User: The target is single-stranded DNA-binding protein from Planococcaceae.

Target sequence: MNQVGIVGRLTKDPVTRVMNEGRVHTSFIVAISRNYKNQKGDVETDFVLCSTWGRPAHNVSKYCRKGSLVAVTGRLQSRHYDKDDGTRIYVTEVQGDQIRFLDKKKAAEEETARKQQEPQSEEDFDFQPPGTEQVNV

Starting minibinder: SEEVEERAMIAYLMMMRNYLYWGENKIAERMYADYAEDFSPKIQKKFKKGFKRIYKEAQALLAARASQ

Structure prediction before any mutation:
Amino acid sequence: MNQVGIVGRLTKDPVTRVMNEGRVHTSFIVAISRNYKNQKGDVETDFVLCSTWGRPAHNVSKYCRKGSLVAVTGRLQSRHYDKDDGTRIYVTEVQGDQIRFLDKKKAAEEETARKQQEPQSEEDFDFQPPGTEQVNV
Amino acid sequence: SEEVEERAMIAYLMMMRNYLYWGENKIAERMYADYAEDFSPKIQKKFKKGFKRIYKEAQALLAARASQ
Repeated sequence: MNQVGIVGRLTKDPVTRVMNEGRVHTSFIVAISRNYKNQKGDVETDFVLCSTWGRPAHNVSKYCRKGSLVAVTGRLQSRHYDKDDGTRIYVTEVQGDQIRFLDKKKAAEEETARKQQEPQSEEDFDFQPPGTEQVNV
Repeated sequence: SEEVEERAMIAYLMMMRNYLYWGENKIAERMYADYAEDFSPKIQKKFKKGFKRIYKEAQALLAARASQ
């Protein structure tokens, strides 16, 4: 079983890419504050990279902005980053299956403002997710 | 705090690395410019070094794939 749920706020606007075959990918980072203080009396924050495909990716790009509160349900994937000194850091990424928008009023207000101020049309990204190669554990 | 900034920086580097592996250099460069402004000068320096490193690694990876 590999299933996770997280709740937190986007640190930046989501980043969306339409692949050559038309699949939509959206990535974003969720900041999650711990519910306790450390030894210095500070509340620490965890930063979780999230990726999603298809309809959820389109919806995140349309309804979420920096500071949006979301609930993400999906699967964990282990990734690594090598520092300049060669030290390997293992970091967890979430592959989001479902994203719930907990600030729908705020997202709707942002959509309205964007339509009024941006002349470009965007995006019927009603594409299928990128294949079925999600790993079930 | 500086530890919090570093954790955020690493998450951003991994996010941008995905786009570099897809050959989306312009997207990664725009992300870098946008995200660097949020960091203290010390972390900005680490962020710049990290971005240069993942950029070089991704270009080498893509070049190797093209030769196969």

Advisor: All structures and binding effects here are computational predictions, with no experimental measurements behind them.

User: Does the V4E candidate hold onto the target as well as the starting design?

Advisor: Yes, it is predicted to hold better, and becomes the baseline. In the binder's first helix, V4 rests against target F47. Glutamate instead lies against target E44 and T45 and hydrogen-bonds to the T45 backbone, which may explain the gain.

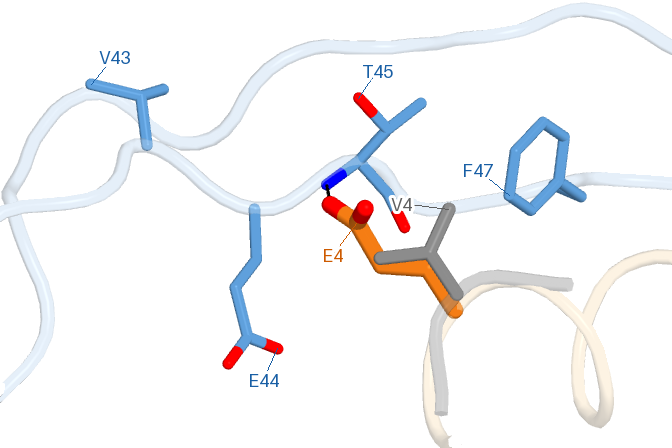
V4E near target E44, T45 and F47, with the old side chain gray, the new one orange and target residues blue. Throughout, dashed lines are the polar contacts of just the one model drawn; some don't hold up in repeat predictions, and the text doesn't count them.

User: Is M15A with Y35D worth synthesizing for tighter binding?

Advisor: No, predicted binding is far worse. Binder M15, in the first helix, spans target V15, S27, F28, I29 and L49; alanine reaches only L49. In the second helix, aspartate gives up most of Y35's contact with target K12. Either loss of packing could be responsible.

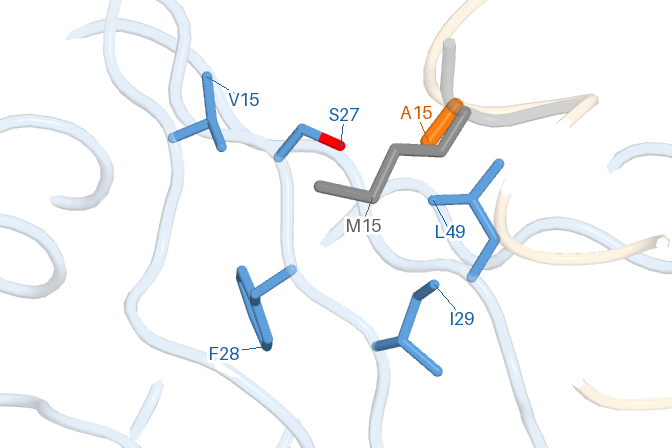
M15A with target V15, S27, F28, I29 and L49.

User: Does N18R with Y35E retain less affinity than the baseline?

Advisor: Yes, far less is predicted. Binder N18 hydrogen-bonds to target R79. Arginine forms a salt bridge with target E93 but brings its positive charge close to R79. Binder E35 still lies against target K12, while binder D34 loses its salt bridge there. Neither mutation can be blamed alone.

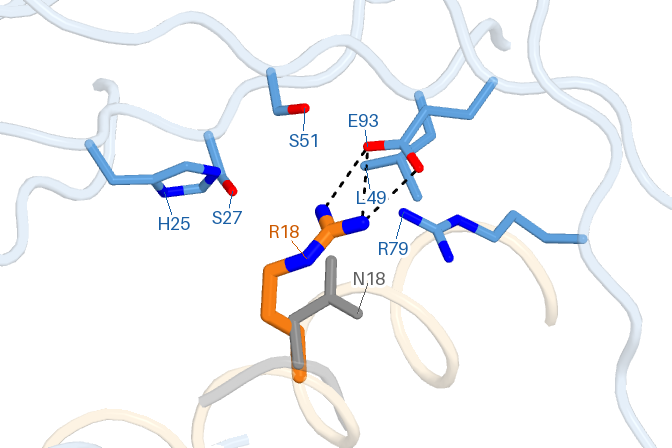
N18R near target L49, R79 and E93.

User: What is the impact of N18Q on binding strength?

Advisor: Predicted strength is about the same, so the baseline stays. Glutamine keeps the hydrogen bond to target R79, suggesting room for a longer neutral amide.

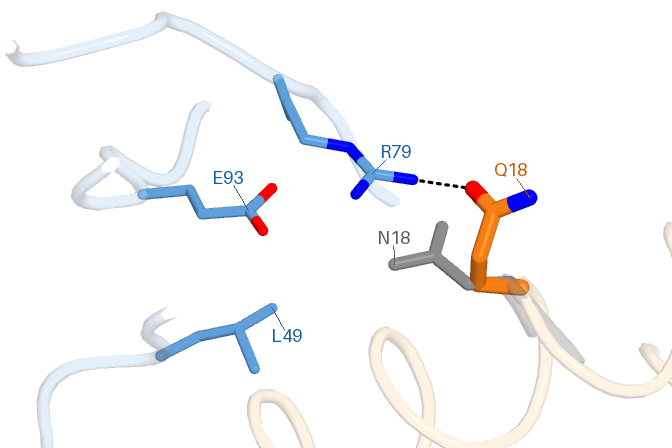
N18Q with target L49, R79 and E93.

User: Is binding lost with Y19W and R53K?

Advisor: No, predicted binding improves, and both mutations join the baseline. In the first helix, tryptophan keeps Y19's packing against target V15 and R17 and a hydrogen bond to S27, adding contact with T16 but losing the bond to V15's backbone. In the third helix, lysine keeps only R53's hydrogen bond to the target D82 backbone, dropping contacts with Y81, K83 and D84. The broader ring may help, though its effect is not isolated.

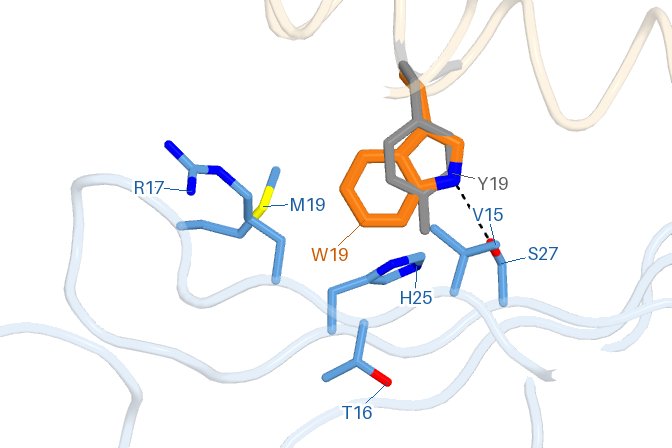
Y19W with target V15, T16, R17 and S27.

User: Does E4R with A8L lose or gain affinity?

Advisor: It gains predicted affinity, and both mutations carry forward. Binder position 4 trades its contacts with target E44 and T45 for packing against F47. One helical turn along, leucine meets F47 as alanine did, but offers more nonpolar surface. Together they may cover that ring better. Binder W19 also picks up target H25.

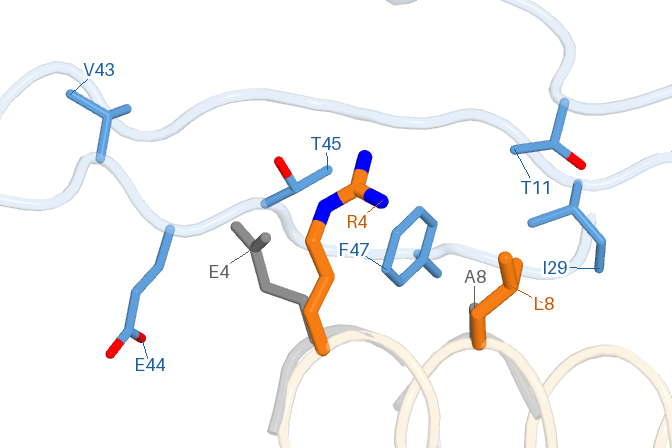
E4R and A8L near target E44, T45 and F47.

User: Does R7Y with D38Y hold on as well as the baseline?

Advisor: No, it is predicted to hold far less well. Binder R7 only grazes target E44, T45 and F47, while binder D38, in the second helix, forms a salt bridge with target K12. Tyrosine cannot supply that negative charge, but the candidate has no reliably modelled position on the target, so the cause is uncertain.

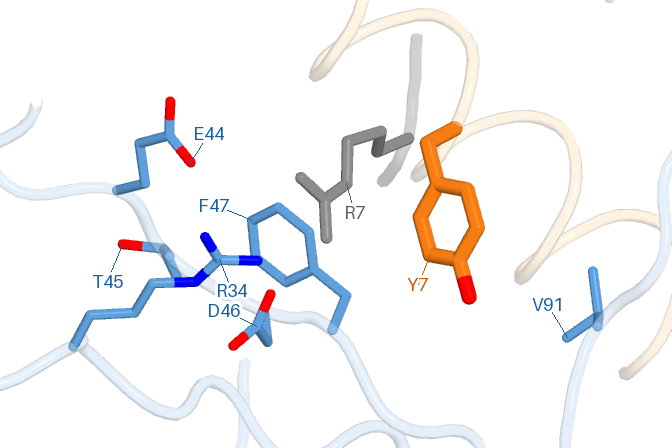
R7Y near target E44, T45 and F47.

User: Is M15V with E24A worth making for tighter binding?

Advisor: No, predicted binding is far worse, and no dependable bound structure emerges. Valine is shorter than binder M15 and less suited to a helix. Alanine removes the charge that lets binder E24, in a loop, pair with target R17. Either could matter.

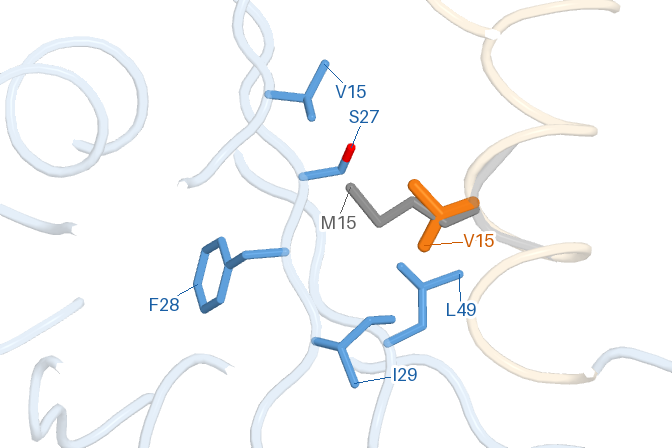
M15V laid onto the earlier design's pose, with target V15, S27, F28, I29 and L49.

User: Does R4E with N18E retain less affinity?

Advisor: Yes, it is predicted to retain less. Binder position 4 leaves target F47 and again hydrogen-bonds to the T45 backbone. Binder N18, by now only brushing the target, becomes a glutamate that pairs with target R79, while binder W19 loses target H25. Since E4 helped earlier, its effect may depend on its neighbours, or E18 may be the liability.

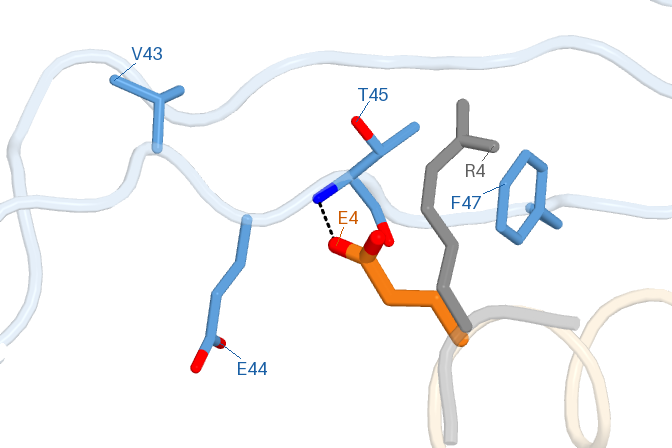
R4E with target E44, T45 and F47.

User: How do M15H and Y35V affect binding strength?

Advisor: Predicted strength falls sharply. Histidine keeps most of binder M15's contacts and hydrogen-bonds to target S27, but loses F28. Binder V35 still touches target K12, although binder D34's salt bridge to it disappears. A polar ring may suit this largely nonpolar patch poorly, but the two mutations' effects cannot be separated.

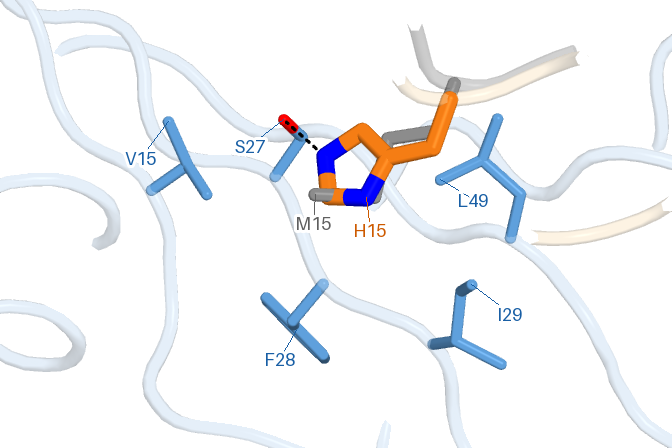
M15H with target V15, S27, F28, I29 and L49.

User: Is binding lost with I10T and Y12K?

Advisor: Yes, predicted binding declines steeply. In the first helix, I10 packs against target I89, whereas threonine makes no lasting contact. Binder Y12 hydrogen-bonds to target T11 and lies against K12 and I29; lysine keeps only I29. Binder L13 also loses target Y81. The reduced packing plausibly contributes.

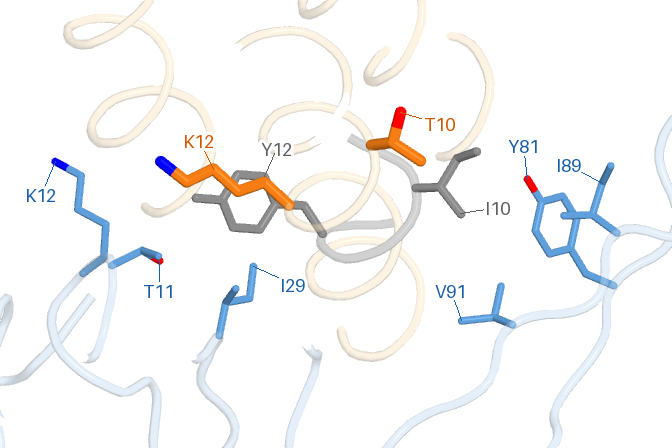
I10T and Y12K with target T11, K12, I29, Y81 and I89.

User: Does L13A with D34N lose or gain affinity?

Advisor: It loses predicted affinity. Alanine no longer reaches target Y81, which binder L13 rests against. At binder position 34, a backbone hydrogen bond replaces the salt bridge to target K12. Contacts shift elsewhere too, including the loss of binder A11's packing against target I29, so the cause is unresolved.

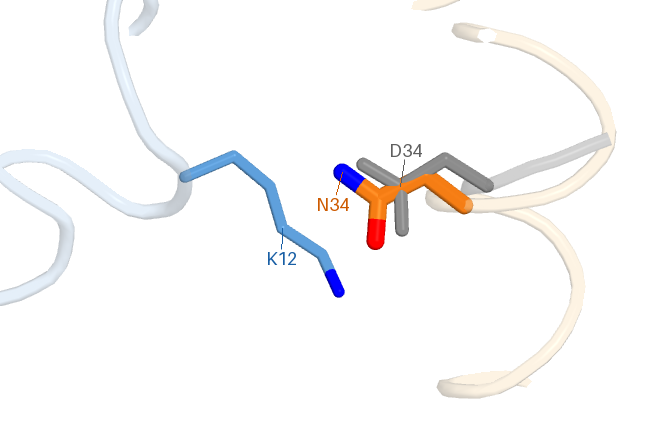
D34N beside target K12.

User: Does the R17L candidate hold on as well as the baseline?

Advisor: No, it is predicted to hold less well. Binder R17 hydrogen-bonds to the backbone of target H80. Leucine has no side-chain donor and makes no steady contact. Binder N18 gains a bond to target R79, apparently too little to compensate.

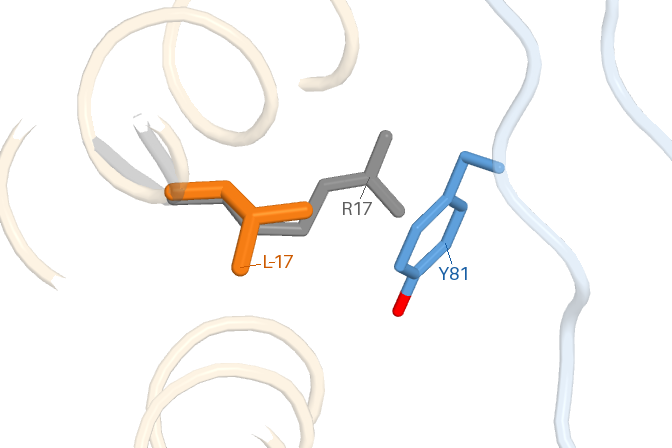
R17L near target Y81, with the old binder laid onto the new pose.

User: Is D34Q worth synthesizing for tighter binding?

Advisor: Probably not; predicted binding is about unchanged, and the baseline stays. Glutamine gives up the salt bridge and hardly meets target K12, while binder R4 gains a hydrogen bond to target T45. That bridge seems dispensable, perhaps because binder D38 also pairs with K12 in the baseline.

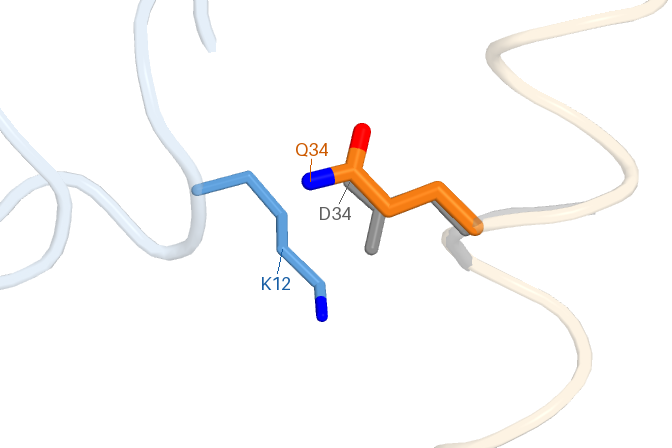
D34Q beside target K12.

User: Does L13W with Y35W retain less affinity?

Advisor: Yes, less is predicted. The binder's new tryptophans keep the old partners, target Y81 and K12 respectively. However, binder Y12 loses its hydrogen bond to target T11, and binder D34 its salt bridge. The extra bulk may disturb nearby contacts.

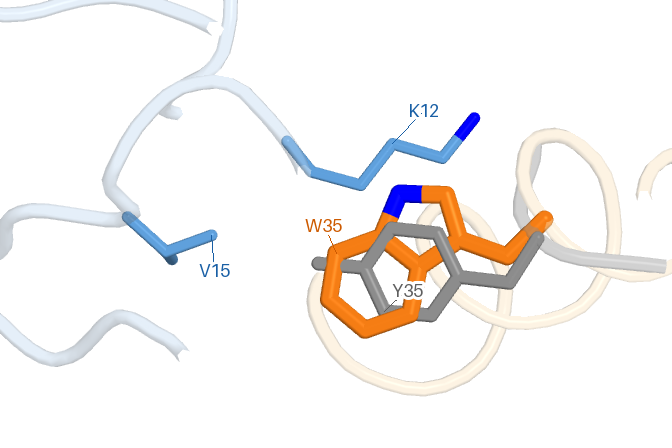
Y35W near target K12 and V15, with the old binder laid onto the new pose.

User: What do R4I and M31F do to binding strength?

Advisor: Predicted strength drops a long way. Binder R4 lies against target F47, and M31, in the second helix, against target V15. Both replacements are nonpolar but less flexible and might fit poorly, though the candidate cannot be placed on the target confidently enough to tell.

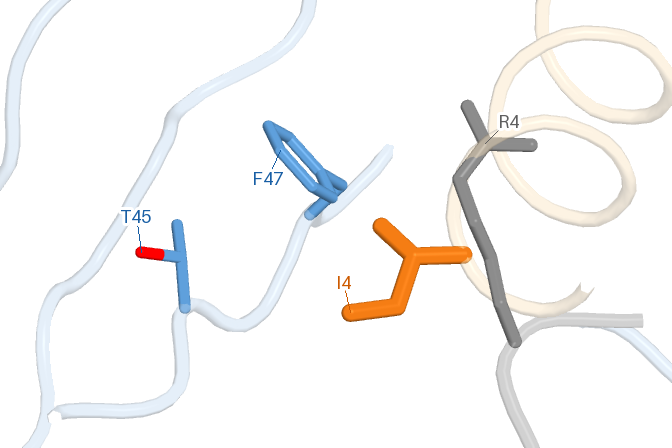
R4I with target T45 and F47.

User: Is binding lost with R7T?

Advisor: Yes, predicted binding declines. Threonine packs against target F47, which binder R7 only skims. Binder N18 and D34 gain hydrogen bonds, while binder W19 loses target H25. These contacts do not clearly explain the decline.

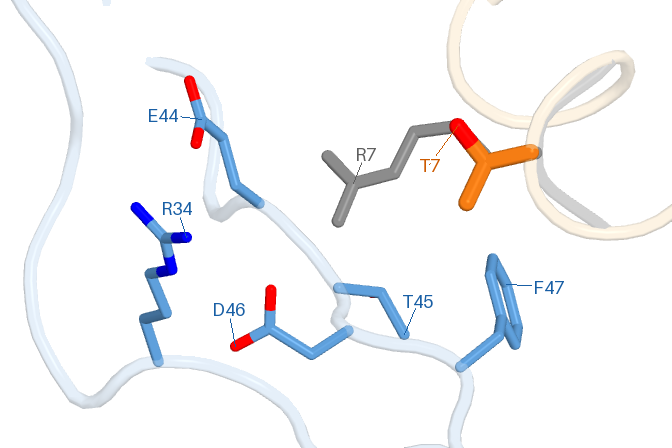
R7T near target E44, T45 and F47.

User: Which design is best overall?

Advisor: The baseline carrying V4R, A8L, Y19W and R53K relative to the start. It is predicted to bind far better than the starting design, with a confidently modelled interface.

Final sequence: SEEREERLMIAYLMMMRNWLYWGENKIAERMYADYAEDFSPKIQKKFKKGFKKIYKEAQALLAARASQ

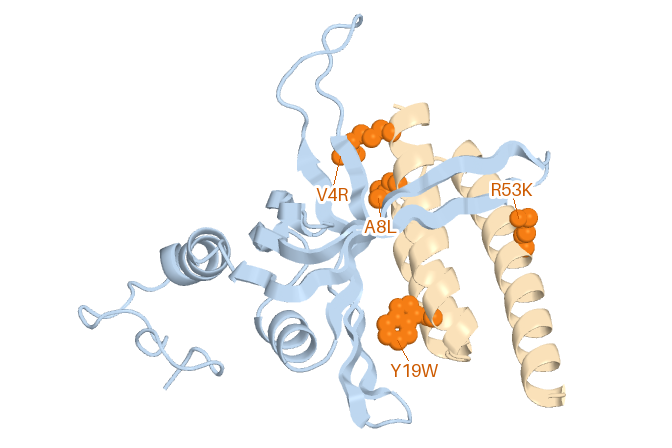
The final complex, with the target pale blue, the binder pale orange and side chains that differ from the start as orange spheres.

User: What does this target want from a binder?

Advisor: The predictions favor a first helix that lays long nonpolar and aromatic side chains across the target's strands. Binder R4 and L8 cover target F47, M15 spans the patch around target I29 and L49, and W19 meets target V15, R17, H25 and S27. Binder I10, Y12 and L13 pack against target I89, I29 and Y81 respectively. Binder M14, against target R79 to Y81, and W22, against target W53, extend this surface but are untested.

Around it, the predictions favor keeping arginine at binder position 7, a hydrogen-bond donor at 17 and a neutral amide at 18. They also support acidic binder E24 and D38 facing target R17 and K12, with Y35 against K12 and M31 against target V15. Binder position 34 tolerates glutamine.

They argue against shortening M15 or making it polar, trimming I10 or L13, replacing Y12 or Y35, and charging position 18. Those warnings come from paired mutations, so each individual position remains uncertain. An added salt bridge or a larger ring is no guarantee of better predicted binding.